# Side-chain replacements in a minibinder for a tyrosine recombinase

The surface this binder covers is a largely nonpolar stretch of helices and neighboring loops on a tyrosine-type recombinase/integrase from Alphaproteobacteria. The binder is a 90-residue miniprotein that lays its second and third helices across it. Every structure and outcome here is computed, and none rests on a binding measurement.

Target: MARIPTPERLPVVLSTEEVALLLAHAPNLKYRAVLSIAYGCGLWVSEVAHLKVADIDSARMLIRVEQGKGRKDRYVMLAPDLLDLLRRWWKERRPQDWLFPGLHLIDF

Starting binder: SVEEIIKKIEKEIDEIKKEAREAKKKGDLEKARKLYKKLIKVGIKAMKKMSELGLEDSIEMRKVIIMMMESFEEIRKILKRLAKEEAEKQ

Modelled complex:
Amino acid sequence: MARIPTPERLPVVLSTEEVALLLAHAPNLKYRAVLSIAYGCGLWVSEVAHLKVADIDSARMLIRVEQGKGRKDRYVMLAPDLLDLLRRWWKERRPQDWLFPGLHLIDF
Amino acid sequence: SVEEIIKKIEKEIDEIKKEAREAKKKGDLEKARKLYKKLIKVGIKAMKKMSELGLEDSIEMRKVIIMMMESFEEIRKILKRLAKEEAEKQ
Repeated sequence: MARIPTPERLPVVLSTEEVALLLAHAPNLKYRAVLSIAYGCGLWVSEVAHLKVADIDSARMLIRVEQGKGRKDRYVMLAPDLLDLLRRWWKERRPQDWLFPGLHLIDF
Repeated sequence: SVEEIIKKIEKEIDEIKKEAREAKKKGDLEKARKLYKKLIKVGIKAMKKMSELGLEDSIEMRKVIIMMMESFEEIRKILKRLAKEEAEKQ
């Protein structure tokens, strides 16, 4: 069985209550998911904007972050609560390719 | 005005990032951690302010969200570097 590289782990900075407060002030489900990935997984804004539905691996509980031509992908942990949030987003928007349609068009 | 509010938020975030870069130069992990918390509190206040103004579905709210995400990235890189340096001393 092929091994997946060890996912990157981030230092814990906020309490559970502080994270809930951050996400509660997001203006909609899309930006709640976007902020949850940016904070919780440590992705760059451009990385979040270019995530695809296929990058979410619920079987392995990982998110694949494409690194561009000639570089190996990196992987970050997908927390169960984030997966639940992403499933709510899927039910609302039904994205087919880009996880956050329209966000990928912003020039970073 | 809304434009003035956004500029004020940008300036506040920029000062936090500047302080985080100084903390990086000094190897001050605890300061960088406090600045990350401060950044997030500023982001929450900014989102609350946009919502109070009825701007939840606005380009202004989107700008606030993007500024937060860019700033998470910068300060997180500083924290990772400082945490690694701290571990190497021990």

Each variant is built on the current lead and compared with it, beginning with the starting binder. Replacements are always in the binder.

## 1. K48→I, M69→I and F72→R

In terms of predicted binding, this trio is a large step backward from the current lead. Originally K48 rests on target H25, M69 reaches target V34, A38, V45 and V48, and F72 lies against target A38 and Y39. The variant has no reliable pose. A branched residue and a positive charge may both suit that nonpolar patch poorly, but the effects cannot be separated.

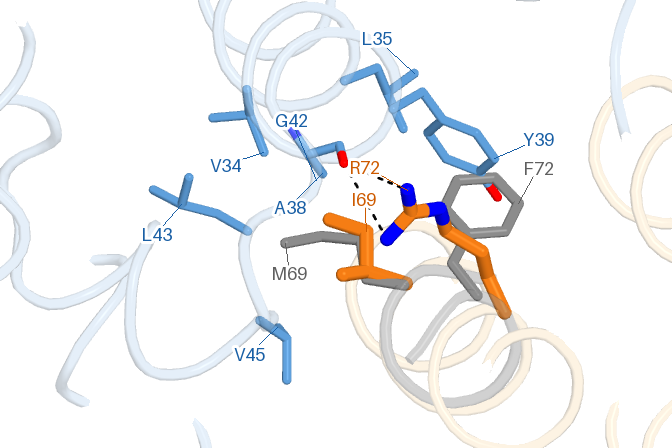
M69→I and F72→R near target V34, A38, Y39 and V45, with old side chains in gray, new ones in orange and target residues in blue. Each close-up shows one of several predicted models, with close polar atoms joined by dashes; the discussion ignores those that don't recur across predictions.

## 2. Y36→F, M47→F and F72→L

According to the structural model, these replacements increase binding. Without its hydroxyl, residue 36 moves from target V13 and Y39 to L14 and V19, a plausible home for a purely nonpolar ring. F47 keeps methionine's contacts with target H25 and L35 and adds L22, A26 and P27. L72 gives up target A38 and Y39 and only grazes L22. No single replacement can take the credit, and all three carry forward as the current lead.

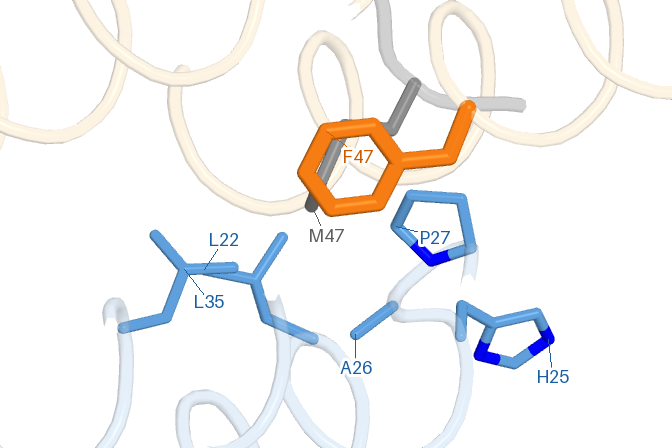
M47→F beside target L22, H25, A26, P27 and L35.

## 3. K37→R

The K37→R variant, modelled in complex with the target, is seemingly no different as a binder. Lysine and arginine, on helix 2, both lie against target E18 and form a salt bridge with it. Either positive group appears to do the job, so K37 stays.

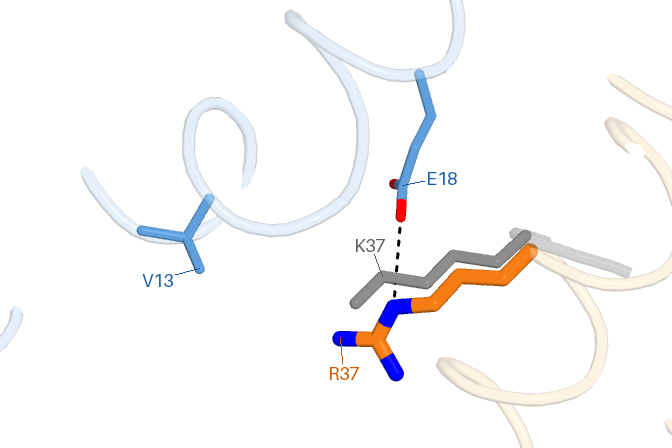
K37→R with target V13 and E18.

## 4. K80→R

For predicted binding, K80→R is neither a gain nor a loss. The lysine, late in helix 3, forms a salt bridge with target E8, whereas arginine leans on target P11. Exposed salt bridges compete with water and often contribute little, which may explain the even trade. The lead is unchanged.

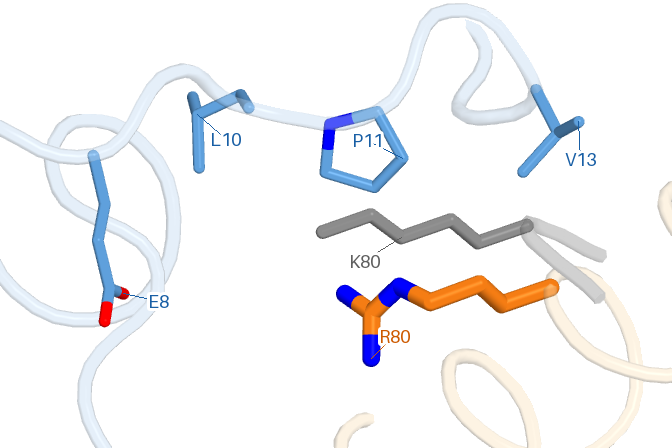
K80→R near target E8, L10 and P11.

## 5. M69→L

The model has M69→L leaving binding essentially unaffected. Methionine touches target V34, V45 and V48, while the shorter leucine keeps V45 and picks up L35. Binder M68 also loses target L22. This patch seems to accept either nonpolar shape, and the lead keeps M69.

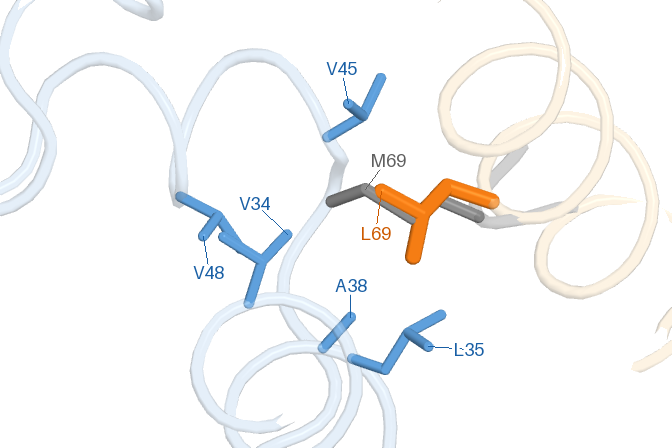
M69→L among target V34, L35, V45 and V48.

## 6. F47→M

Modelled with the target, the F47→M variant looks like a stronger binder. The ring's contacts with target L22, H25, A26, P27 and L35 shrink to H25 alone. Elsewhere, binder I40 gains target L14, M69 gains Y39, and E73 forms a hydrogen bond to the backbone of target V45, although F36 and K37 lose some packing.

Flexible methionine may let the helices settle better than a rigid ring does, so touching more residues is not automatically an advantage. This reversion becomes the current lead, with F36 and L72 retained.

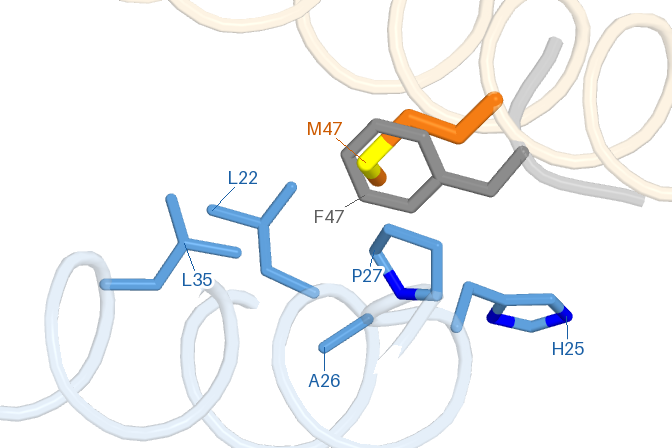
F47→M with target L22, H25, P27 and L35.

## 7. E56→P

In predicted binding, E56→P comes out level with the current lead. E56, in the loop between helices 2 and 3, touches target P27 and makes a backbone hydrogen bond to N28. Proline holds no lasting contact, and binder D57 loses its own bond to N28. Meanwhile binder M47 gains target P27 and L35, and K37 pairs with target E18, perhaps compensating. E56 stays.

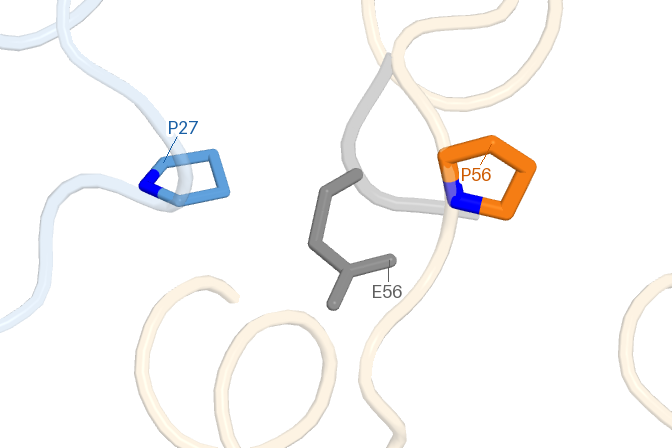
E56→P next to target P27.

## 8. D57→T, R62→I and E73→D

According to the model, this combination sharply decreases binding. In the lead, D57 hydrogen-bonds to target N28, R62 lies on target L103 and I106, and E73 packs against target W44 and V45 while bonding to the V45 backbone. The variant cannot be placed with confidence. Shortening residues 62 and 73 could leave their partners out of reach, though neither change is tested alone.

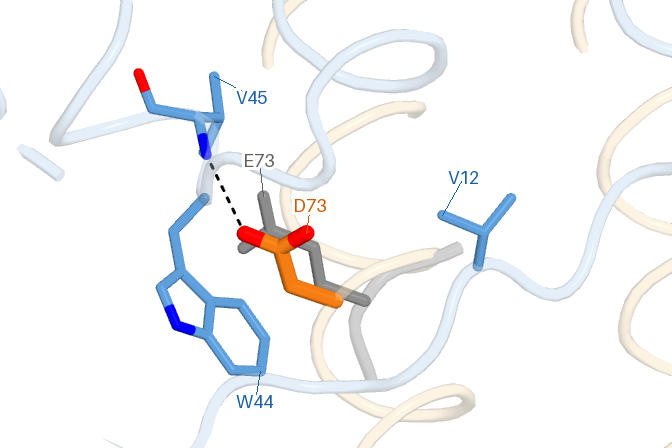
E73→D near target V12, W44 and V45.

## 9. I44→V, E70→L and E73→K

This variant, modelled against the target, is seemingly a much weaker binder. The lead's I44 fits against target L21, L22 and H25, and E70 rests on target F108. Valine removes a carbon from the first contact, leucine removes the charge from the second, and K73 reverses the charge beside the target V45 backbone. No dependable pose emerges to show which matters most.

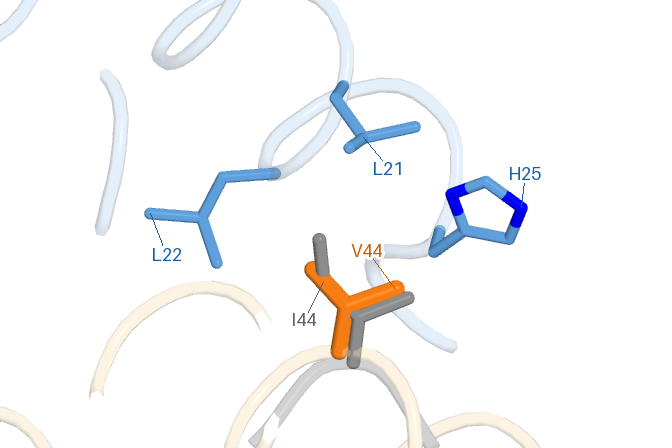
I44→V facing target L21, L22 and H25.

## 10. M61→F, R62→G and I65→L

For predicted binding, these helix 3 replacements are a major step backward. F61 keeps target P27 and adds Y31, while L65 keeps Y31 but loses P27. G62 has no side chain to cover target L103 and I106, although binder I66 picks up L103. Glycine also tends to destabilize helices, which makes it a reasonable but unproven suspect.

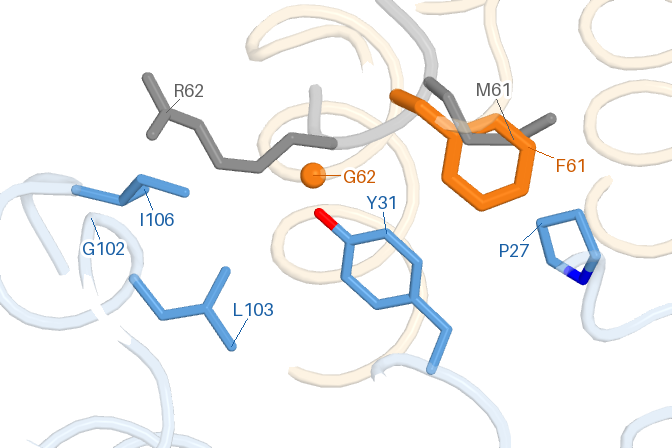
R62→G and M61→F near target P27, Y31, L103 and I106.

## 11. I40→R, E56→M and E73→D

The structural model shows a steep drop in binding for this set. It gives no trustworthy pose, so only the old contacts are available: I40 with target L14 and E18, E56 with P27 and N28, and E73 with W44 and V45. Arginine might pair with E18, but would also bring charge against L14. E73→D recurs from variant 8, again confounded by other changes.

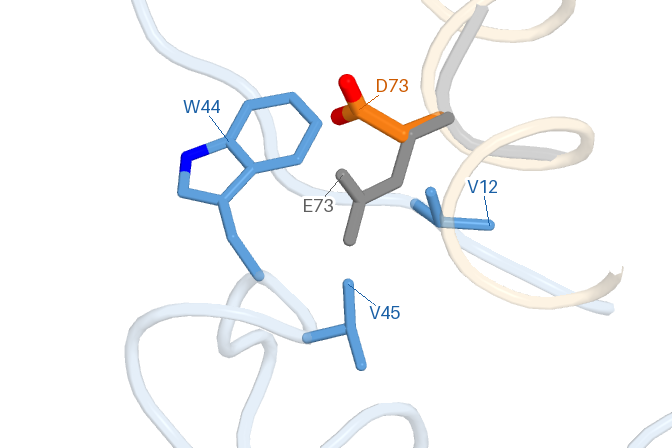
E73→D near target W44 and V45, with the variant laid onto the earlier design's pose.

## 12. I65→M

In the modelled complex, the I65→M variant seems to bind about as well as the current lead. Methionine preserves isoleucine's packing against target P27 and Y31 and extends to L35, while binder I66 loses target I106. The gain and loss may cancel, and I65 is kept.

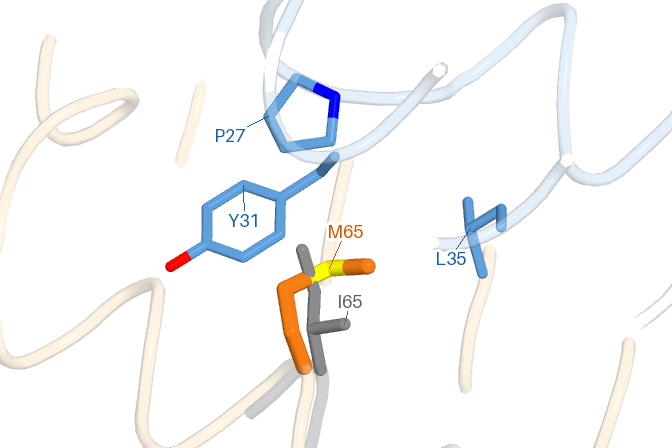
I65→M against target P27, Y31 and L35.

## 13. I44→M, E56→N and L72→I

In terms of predicted binding, this group is a step backward. M44 meets the same target L21, L22 and H25 as isoleucine. N56 keeps target P27 but loses the backbone bond to N28, and I72 loses leucine's faint touch on target Y39. Binder I40, K48 and D57 also shed contacts, while F36, K37 and M47 gain some. These scattered changes point to no clear cause.

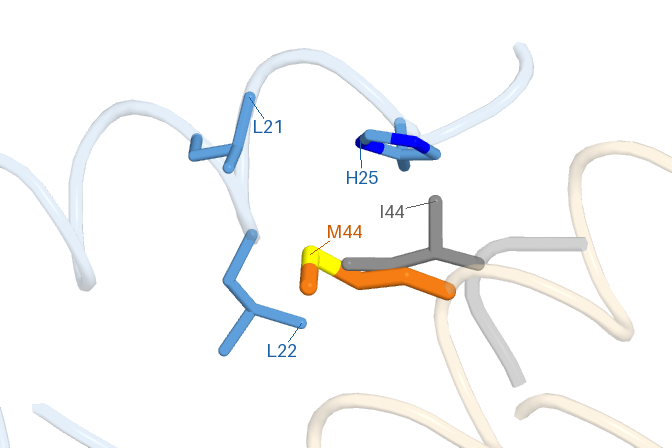
I44→M with target L21, L22 and H25.

## 14. I44→S

According to the model, I44→S greatly decreases binding. Serine still touches target L21 and even hydrogen-bonds to its backbone, but no longer covers L22 or H25. Binder E56 also lets go of target P27 and N28, and R62 of L103, despite a few new contacts elsewhere.

Here a single replacement accounts for the outcome. The likely lesson is that this spot on helix 2 needs nonpolar bulk, and that a hydrogen bond is a poor substitute.

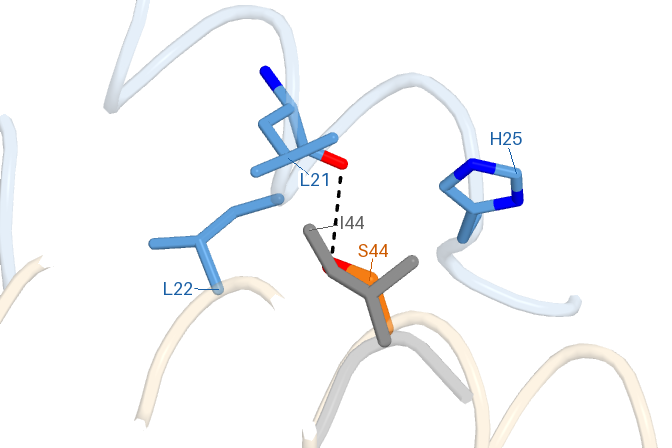
I44→S beside target L21, L22 and H25.

## 15. K37→H, M61→Q and L72→Y

Modelled with the target, this variant appears to be a far weaker binder. In the current lead, K37 only brushes target E18, L72 only brushes target Y39, and M61 packs against target P27. The variant's placement is too uncertain to read. Glutamine makes the P27 contact polar and tyrosine needs more room than leucine, so either could contribute.

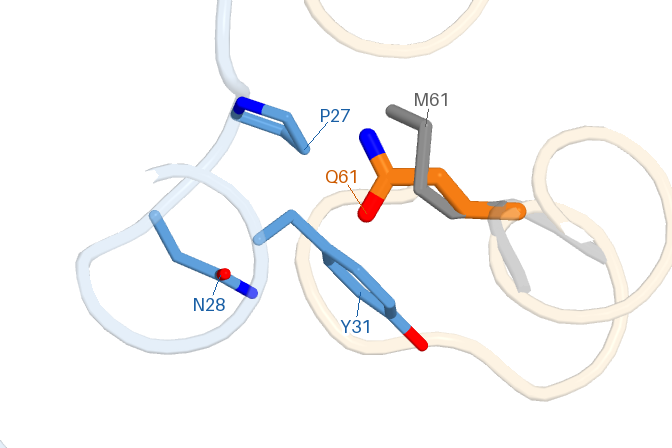
M61→Q near target P27, N28 and Y31, with the variant laid onto the earlier design's pose.

## 16. K80→N

For predicted binding, K80→N is neither an advance nor a setback. In this lead, lysine just grazes target L10, and asparagine is similarly marginal near L10, P11 and V12. Together with variant 4, this suggests a peripheral position where charge matters little. K80 remains.

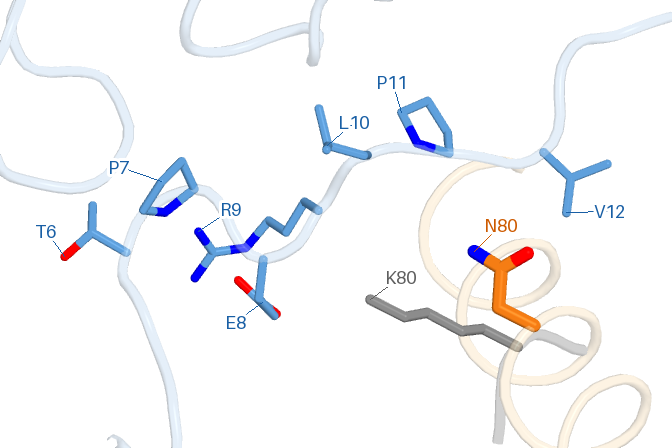
K80→N near target L10, P11 and V12.

## 17. F36→W

The model finds binding about the same with F36→W. Both rings pack against target V12 and L14, and tryptophan adds a hydrogen bond to target E18. There is evidently room for a larger aromatic, but the new bond may only replace one made with water. The lead keeps F36.

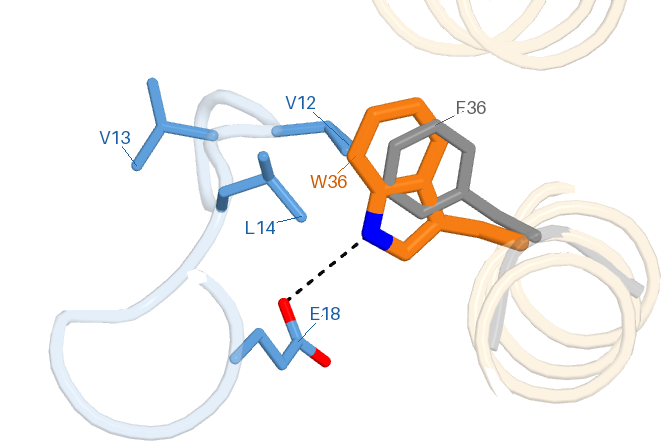
F36→W with target V12, L14 and E18.

## 18. R62→Q, E73→L and K80→L

This variant, in its modelled complex, is seemingly a weaker binder. Q62 keeps target I106 but loses L103. L73 touches target G42 and W44, and its side chain cannot hydrogen-bond to the V45 backbone. L80 finds target P11 and L14. The whole binder shifts, pulling E56 off target P27 and N28. The added nonpolar contacts apparently do not repay these losses.

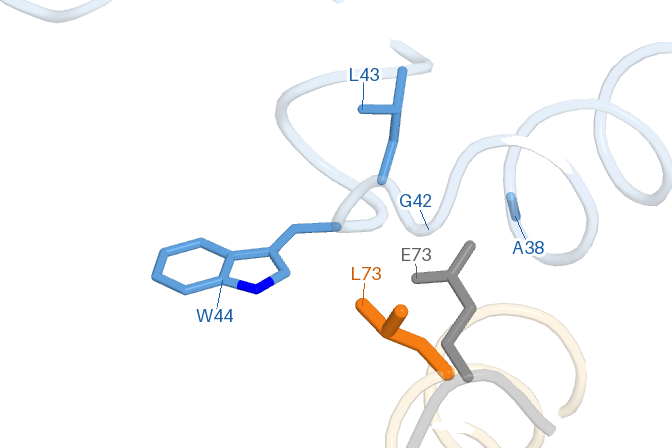
E73→L near target G42 and W44, with the old binder laid onto the new pose.

## 19. I40→L, R62→E and I66→L

In predicted binding, these replacements fall behind the current lead. L40 keeps target L14 and trades E18 for L22. E62 leaves target L103 and I106 to pack against and hydrogen-bond with Y31, while L66 adds Y31 to its contacts with I106 and F108. The pose moves, and binder E56 and D57 both lose their bonds to target N28. The charge reversal could drive this, but it is not isolated.

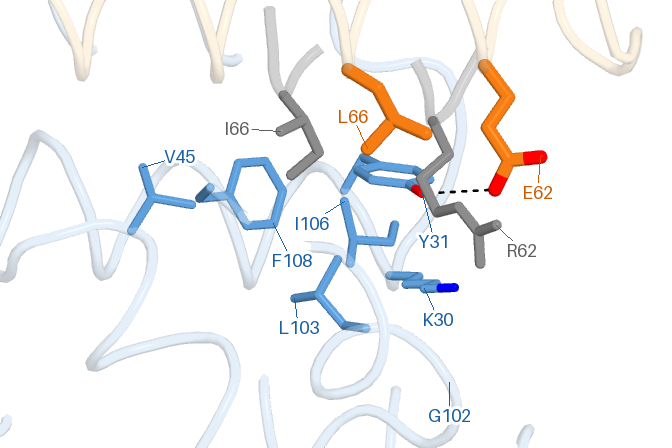
I66→L and R62→E among target Y31, L103, I106 and F108.

## What this target wants from a binder

The best design overall is variant 6, which has a confidently modelled interface and is predicted to bind far better than the starting binder. It differs only by Y36→F and F72→L, whose separate contributions are unknown.

Final binder: SVEEIIKKIEKEIDEIKKEAREAKKKGDLEKARKLFKKLIKVGIKAMKKMSELGLEDSIEMRKVIIMMMESLEEIRKILKRLAKEEAEKQ

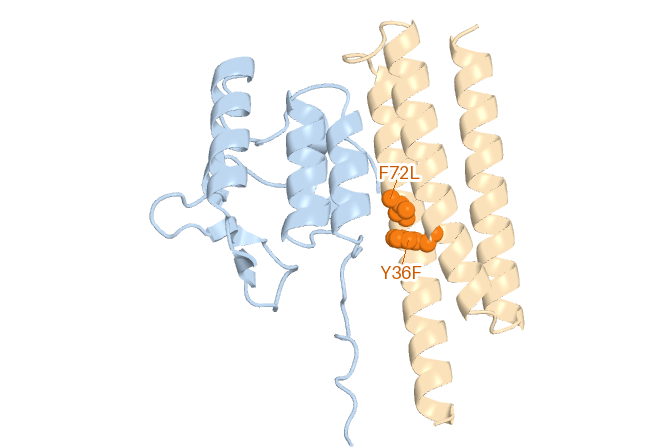
The final complex, with the target in pale blue, the binder in pale orange and the side chains that differ from the start as orange spheres.

The predictions favor nonpolar coverage from both helices. On helix 2, that means phenylalanine or tryptophan at 36 against target V12 and L14, isoleucine at 40 beside L14, and methionine over phenylalanine at 47 near H25. The clearest requirement is a substantial nonpolar residue at 44, preferably isoleucine, against target L21, L22 and H25.

On helix 3, binder M61 and I65 cover target P27, I65 also covers Y31, I66 meets I106 and F108, and M69 sits among V34, L35, Y39 and V45. Methionine at 65 and leucine at 69 are each tolerated. The predictions also favor keeping long, charged R62 over target L103 and I106, and E73 at W44 and the V45 backbone. Every variant that replaces either is predicted to bind worse, though always with other changes present.

Binder positions 56 and 80 look more forgiving, and 37 takes lysine or arginine. The predictions argue against a small polar residue at 44, a rigid ring at 47 and, more tentatively, shortening 62 or 73 or reversing their charges.